Designing a nanobody against a Deinococcus monooxygenase

The target is the antibiotic biosynthesis monooxygenase of Deinococcus psychrotolerans.

Target sequence: MMSTSVFIRHVTQPGERETVHSIWERHMAPNITTNGDHEAYFYCFDDNNQDVIVVYQQYTNAESAASFLQTPAYLAYLQEVEPYLMGPAEVTAASPIWVKKTS

Starting nanobody, numbered sequentially along its chain: EVQLVESGGGLVQAGESLRLSCAASGSLEDLLVMGWYRQPPGKQREGVAAISETGTAVYAESVKGRFAISKANAKNTVYLQMNSLRPEDTAVYYCKVFLIRGSYWGQGTQVTVSS

The predicted pose of the binder on its target:
Amino acid sequence: MMSTSVFIRHVTQPGERETVHSIWERHMAPNITTNGDHEAYFYCFDDNNQDVIVVYQQYTNAESAASFLQTPAYLAYLQEVEPYLMGPAEVTAASPIWVKKTS
Amino acid sequence: EVQLVESGGGLVQAGESLRLSCAASGSLEDLLVMGWYRQPPGKQREGVAAISETGTAVYAESVKGRFAISKANAKNTVYLQMNSLRPEDTAVYYCKVFLIRGSYWGQGTQVTVSS
């Protein structure tokens, strides 16, 4: 019923941020593009730390989030990206309680 | 608040089989994916296989056809059947679980394949 937000911060191995980006782009970007249950998706490079990626994603509800996060594309991404990450991601699941409407 | 217990590692000869298990316990309400990773000597940890709660499975190219991942839903347990083992499969094998709110690692189990 309510939208589900997920904030993620990844630290990559030194110098591997573009590698992680390429793996994400191959597996995730096409599937995000076609997924009507993604209300928003921002894949960002941290401007102050060359080895940090921050992601905001918003789903129509918790069920649609769980469905996307169980797709073959997501599983393949999780497996392929691991050598290039440093430690577990920082993840915050949240409920958006106010959202600015944009055109 | 999530605990993972791996078992089944050991020393085997090339060509033999092993079966790893990982039992998850604790706060598992949003569990989505369970997977196996491995860290070969002197290398970075790499993905081996993963399975979703709905049964979708994926494998690294180097293990396709030799390894099989499966799960026992009632027990929150994931298994890795490793057949036709090779010396390059020698590694510490880690279980990992993914929830919407984050992920958790096991402590690892050693698999050693002698030639």

All structures and binding effects described here are computed, and none is measured.

What happens if the starting nanobody, our first baseline, takes T56->G and V58->I in CDR2?

Prediction: Affinity decreases sharply. In the baseline, T56 rests against the target's P72 and V58 against its L75. Glycine removes one side chain and isoleucine lengthens the other, so the fit to this nonpolar patch may suffer. The variant cannot be placed reliably, however, so its contacts are unknown.

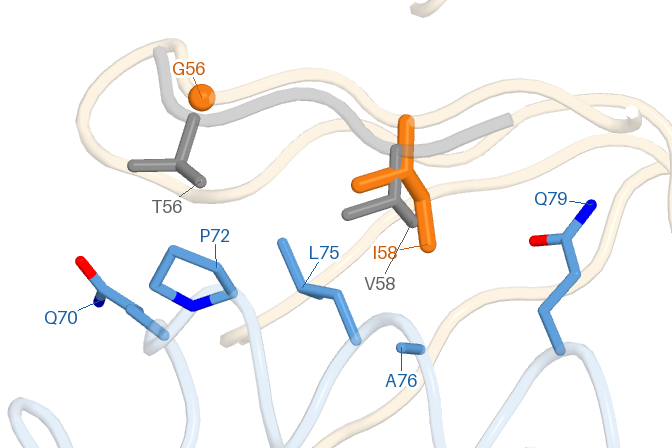
T56->G and V58->I near target Q70, P72, L75, A76 and Q79, with old side chains gray, new ones orange and target residues blue. Throughout, dashed lines are the polar contacts of just the one model drawn; only those that persist from model to model count as bonds in the text.

How does the nanobody respond to V33->Y in CDR1 with S52->W in CDR2?

Prediction: The calculation strongly disfavors the pair. V33 lies against the target's L75, and S52 against its Q70. Both are small, and aromatic rings in their place could crowd the helical surface, though no dependable binding geometry emerges to confirm this.

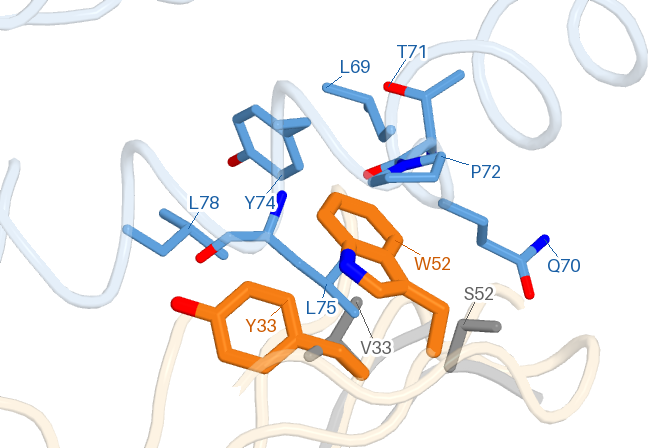
V33->Y and S52->W, overlaid on the earlier design's pose, near target L69, Q70, P72 and L75.

What do I51->W and T56->S, both in CDR2, do to the baseline?

Prediction: The effect is strongly negative. Binder position 51 only grazes the target's L75, with either side chain. Serine lacks threonine's methyl group, and the contact of position 56 with target P72 becomes faint. Farther away, framework Y37 loses its hydrogen bond to the backbone of target L78, suggesting a disturbance beyond the mutated sites.

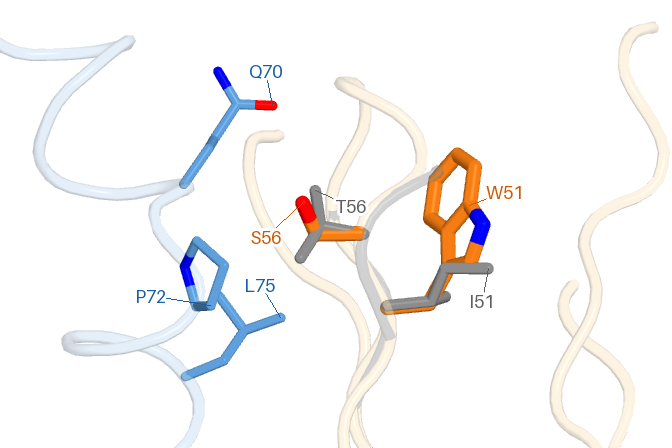
I51->W and T56->S beside target Q70, P72 and L75.

Suppose V58->I is paired with G102->S in CDR3. What follows?

Prediction: A large drop in affinity is expected. G102 has only slight contact with the target's V91, while V58 sits on its L75, and the variant's position is uncertain. V58->I has now appeared in two heavily disfavored pairs, which casts suspicion on it without isolating it.

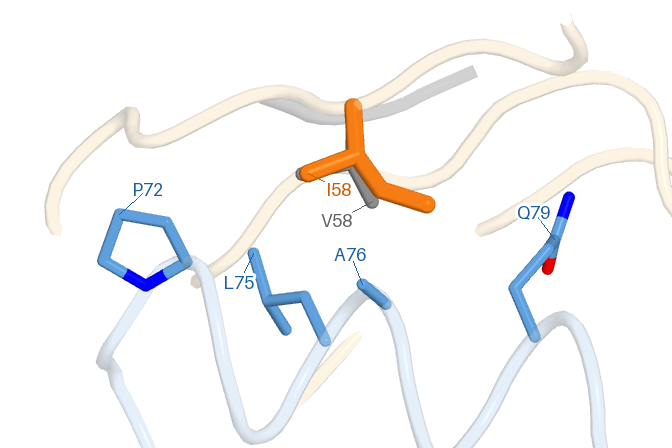
V58->I beside target P72, L75, A76 and Q79.

What about S52->I in CDR2 together with R101->W in CDR3?

Prediction: Affinity falls steeply. Isoleucine puts a branched hydrocarbon where serine meets the target's polar Q70, and tryptophan replaces an arginine that only brushes target V91. With no trustworthy model of the complex, we cannot tell which mutation is responsible.

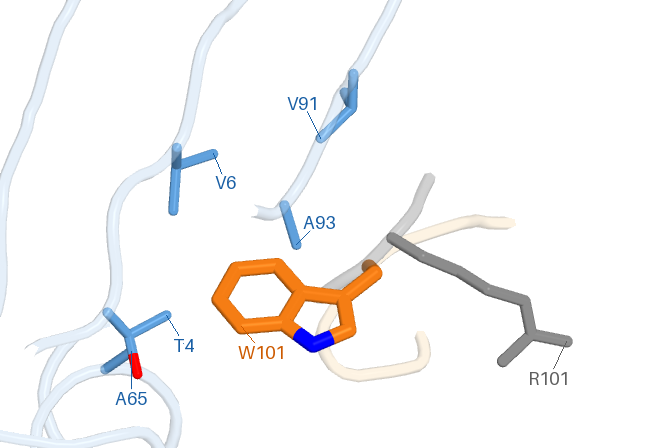
R101->W near target T4, V6, A65, V91 and A93.

Where do T56->N in CDR2 and F98->Y in CDR3 take us?

Prediction: The pair is expected to enhance affinity. N56 keeps the contact with target P72 and adds a hydrogen bond to the backbone of target Q70, a job well suited to an amide. Y98 lies against target L78, as phenylalanine did.

In the framework, Q44 gains a hydrogen bond to the backbone of target P83, and the V48 backbone gains one to target Q79, while R45 loses its salt bridge to target E82. The added bonds plausibly outweigh that loss, though neither mutation can claim the credit alone. Both are carried into the new baseline.

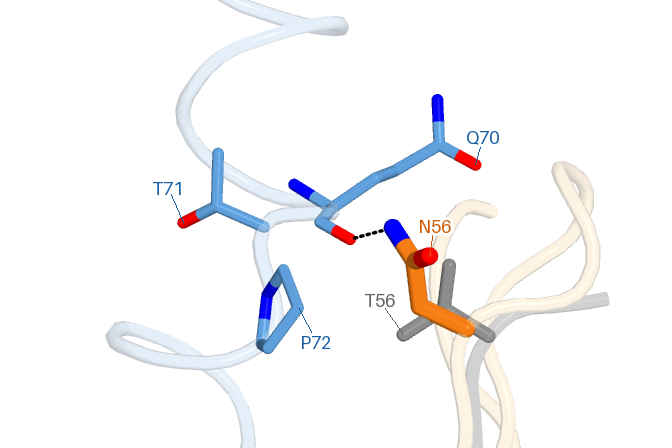
T56->N beside target Q70, T71 and P72.

How does this baseline fare with L32->N in CDR1 and V58->K in CDR2?

Prediction: The calculation disfavors it by a wide margin. L32 nestles against the target's A66, L69 and Q70, and V58 against its L75. An amide and a charged amine are poor chemical partners for such largely nonpolar sites, but the variant's placement is too uncertain to test that explanation.

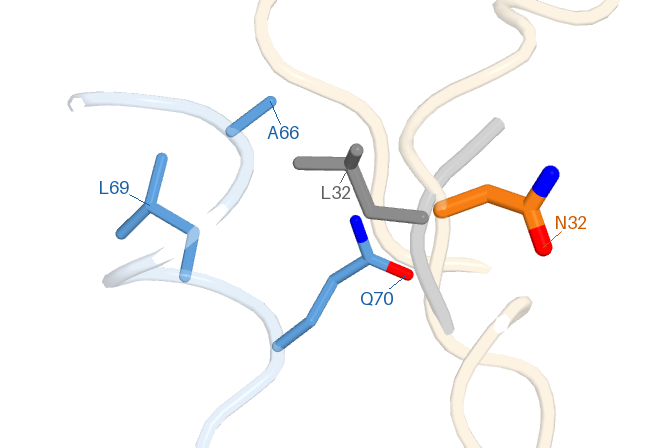
L32->N, overlaid on the earlier design's pose, near target A66, L69 and Q70.

What is the effect of K96->R and R101->P, both in CDR3?

Prediction: It is strongly negative. R96 preserves the salt bridge to target E82, and P101 makes firmer contact with target V91 than arginine did. Yet binder L32 loses target A66, A50 loses target L75, and Y37 loses its hydrogen bond to target Q79. A bulkier cation or a stiffer loop may shift the whole nanobody.

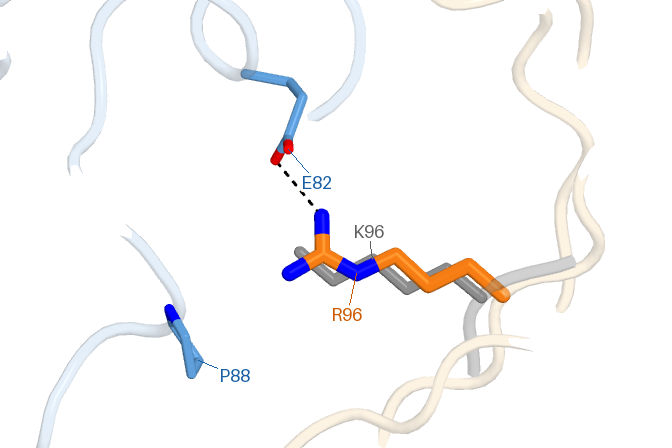
K96->R with target E82 and P88.

And if we make L32->I in CDR1 and A50->V in CDR2?

Prediction: Affinity decreases greatly. I32 keeps leucine's contacts, and binder I100 gains one with target A66. V50, however, touches target L75 without alanine's contact to Q79, and both Y37 and the A49 backbone lose their hydrogen bonds to that glutamine. The extra bulk at 50 may dislodge it, although the change at 32 could contribute.

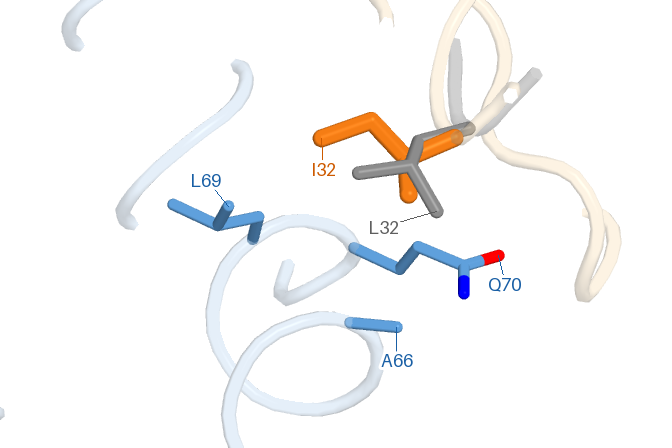
L32->I beside target A66, L69 and Q70.

What comes of A50->Y with V58->W in CDR2?

Prediction: These mutations are expected to reduce affinity severely. A50 and V58 both meet the target's L75, and A50 also meets its Q79. Large rings probably lack room against this helix, though the calculation settles on no convincing arrangement.

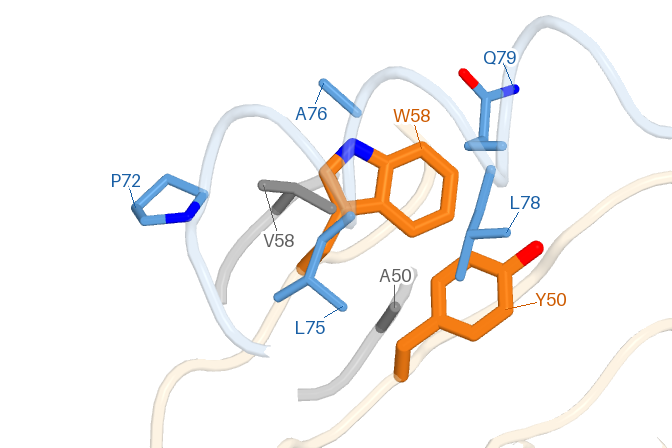
A50->Y and V58->W near target P72, L75, A76, L78 and Q79.

How do S52->N in CDR2 and S103->G in CDR3 compare with the baseline?

Prediction: The pair is heavily disfavored. N52 keeps serine's contacts with target Q70 and L75 and adds a hydrogen bond to the Q70 backbone, while binder E53 also gains contact with Q70. Position 103 stays marginal, near target P88. But L32 loses target A66 and Q70, and Y37 loses its bond to target Q79. A local hydrogen bond can evidently come with losses elsewhere.

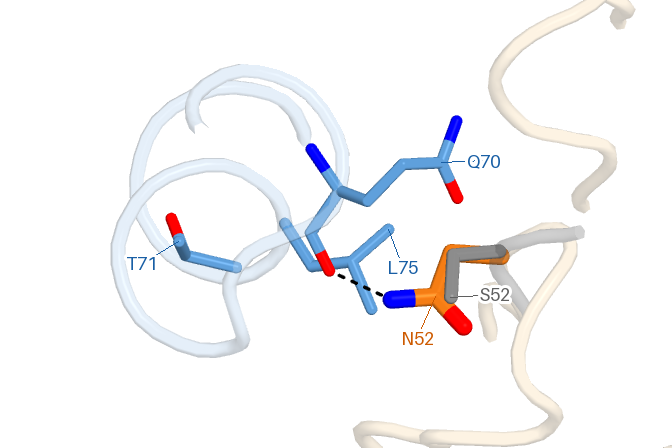
S52->N beside target Q70, T71 and L75.

What if S52->N comes with L32->V?

Prediction: The effect on affinity is large and negative. N52 again bonds to the backbone of target Q70. The shorter V32 retains target L69 and forms a backbone hydrogen bond to Q70, but no longer fits against A66 or Q70. The Y37 bond to target Q79, the T54 backbone bond to Q70 and the A50 contact with L75 all disappear. Both N52 variants lose the Y37 bond, hinting that asparagine here shifts the interface.

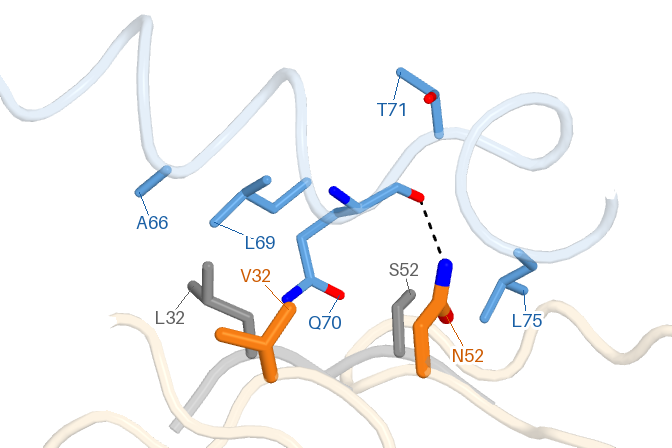
L32->V and S52->N near target A66, L69, Q70, T71 and L75.

What should we expect from S52->L in CDR2 and K96->E in CDR3?

Prediction: Affinity decreases drastically. Leucine enlarges the side chain facing target Q70 and L75. Glutamate replaces the salt-bridge partner of target E82 with a like charge, which should repel it. Either could matter, and no reliable complex is available to separate them.

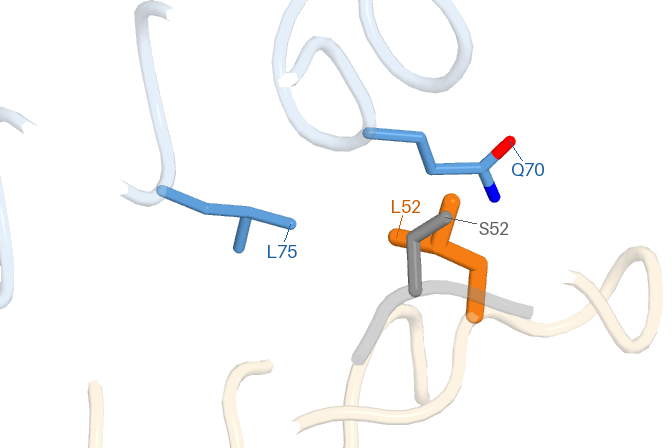
S52->L beside target Q70 and L75.

Within CDR2, what do E53->T and N56->L bring?

Prediction: The calculation disfavors them. T53 keeps the backbone hydrogen bond to target Q70 and adds another bond to that residue. L56 still touches target P72, but its hydrocarbon side chain cannot reproduce asparagine's bond to the Q70 backbone. T54 also loses its bond to Q70, and S52 its contact with target L75, so the loop seems less well seated.

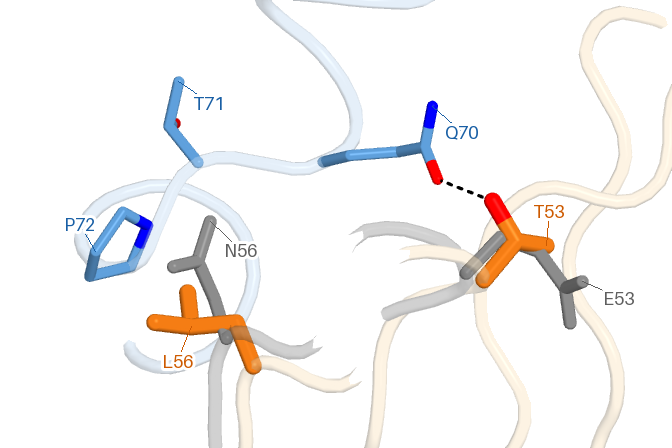
E53->T and N56->L near target Q70, T71 and P72.

How does the baseline take V33->M in CDR1 with V58->Y in CDR2?

Prediction: A major reduction in affinity is expected. Both valines touch the target's L75, and both replacements are larger. The variant has no well-defined position on the target, so crowding is only an inference, though it fits the other substitutions at these sites.

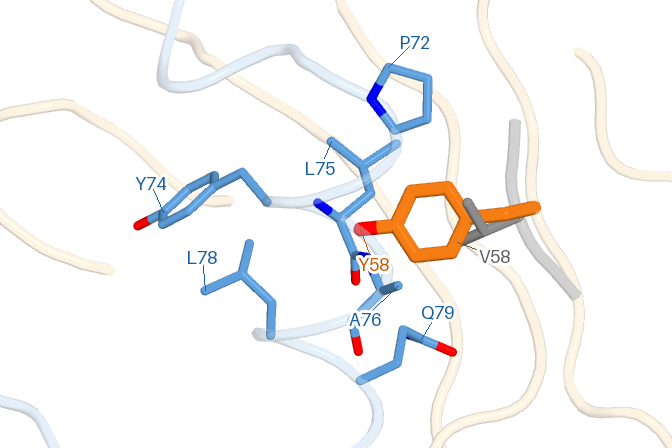
V58->Y, overlaid on the earlier design's pose, near target P72, L75, A76, L78 and Q79.

What changes with Y98->I and S103->N in CDR3?

Prediction: Affinity decreases. I98 scarcely reaches target L78, which the ring covered, and N103 has no consistent target contact. Framework R45 regains its salt bridge with target E82, and Q44 bonds to target Q13, but Y37 loses its hold on both L78 and Q79. An aromatic ring at 98 may help support this part of the interface.

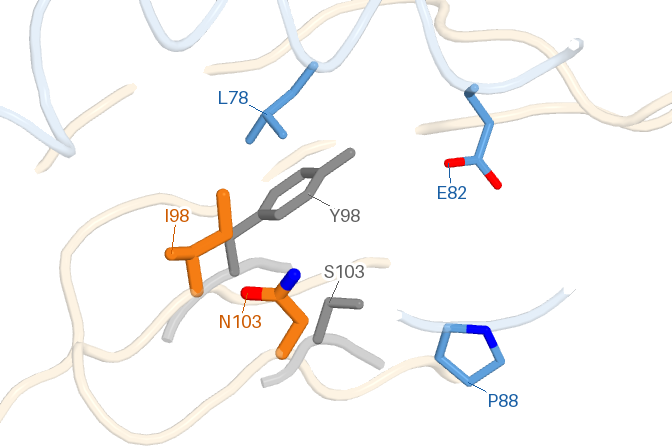
Y98->I and S103->N with target L78, E82 and P88.

What is the result of E53->Q in CDR2 with R101->F in CDR3?

Prediction: Affinity increases. Q53 keeps the hydrogen bond to target Q70, which runs through the binder's backbone and needs no charge. Where arginine only skimmed target V91, F101 settles against V6, V91 and A93, a nonpolar patch on the target's strands. Neighboring I100 gains contact with target A66. The contacts point toward phenylalanine, but it is not tested alone. Both mutations are kept.

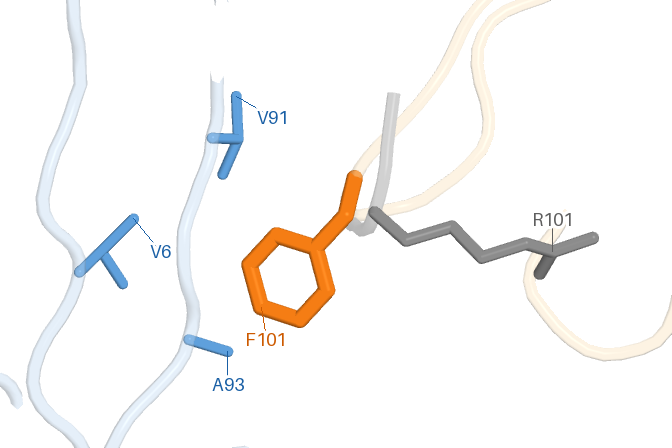
R101->F beside target V6, V91 and A93.

This last baseline is the best design overall. It carries E53->Q, T56->N, F98->Y and R101->F, has a confidently modelled interface, and is favored over the start by the calculation.

Final sequence: EVQLVESGGGLVQAGESLRLSCAASGSLEDLLVMGWYRQPPGKQREGVAAISQTGNAVYAESVKGRFAISKANAKNTVYLQMNSLRPEDTAVYYCKVYLIFGSYWGQGTQVTVSS

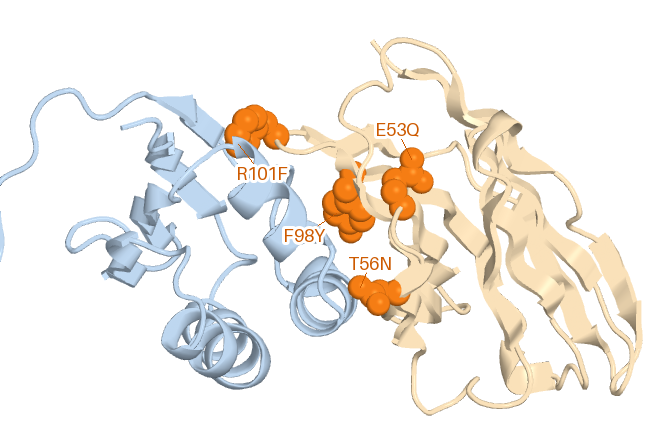
The final complex, with the target pale blue, the binder pale orange and side chains that differ from the start as orange spheres.

So what does this target want from a binder? Along its helices, the predictions favor a close fit: leucine at binder position 32 against target A66, L69 and Q70, and small side chains at 33, 50, 52 and 58 around target L75. Every variant that replaces one of these is strongly disfavored, although each carries a second mutation.

They also favor an amide at binder position 56 and the backbone of 53 and 54 for hydrogen bonds to target Q70, an aromatic ring at 98 against target L78, and lysine at 96 opposite target E82. Framework Y37 appears central, since every variant seen to lose its bond to target L78 or Q79 has lower predicted affinity. At 101, phenylalanine is favored for the strand patch of V6, V91 and A93, but hydrophobicity is no guarantee, as the pairs containing tryptophan or proline there are disfavored.

The predictions advise against added bulk around target L75, polar replacements at binder positions 32 and 58, a negative charge facing target E82, and local gains that cost the hydrogen bonds to target Q79.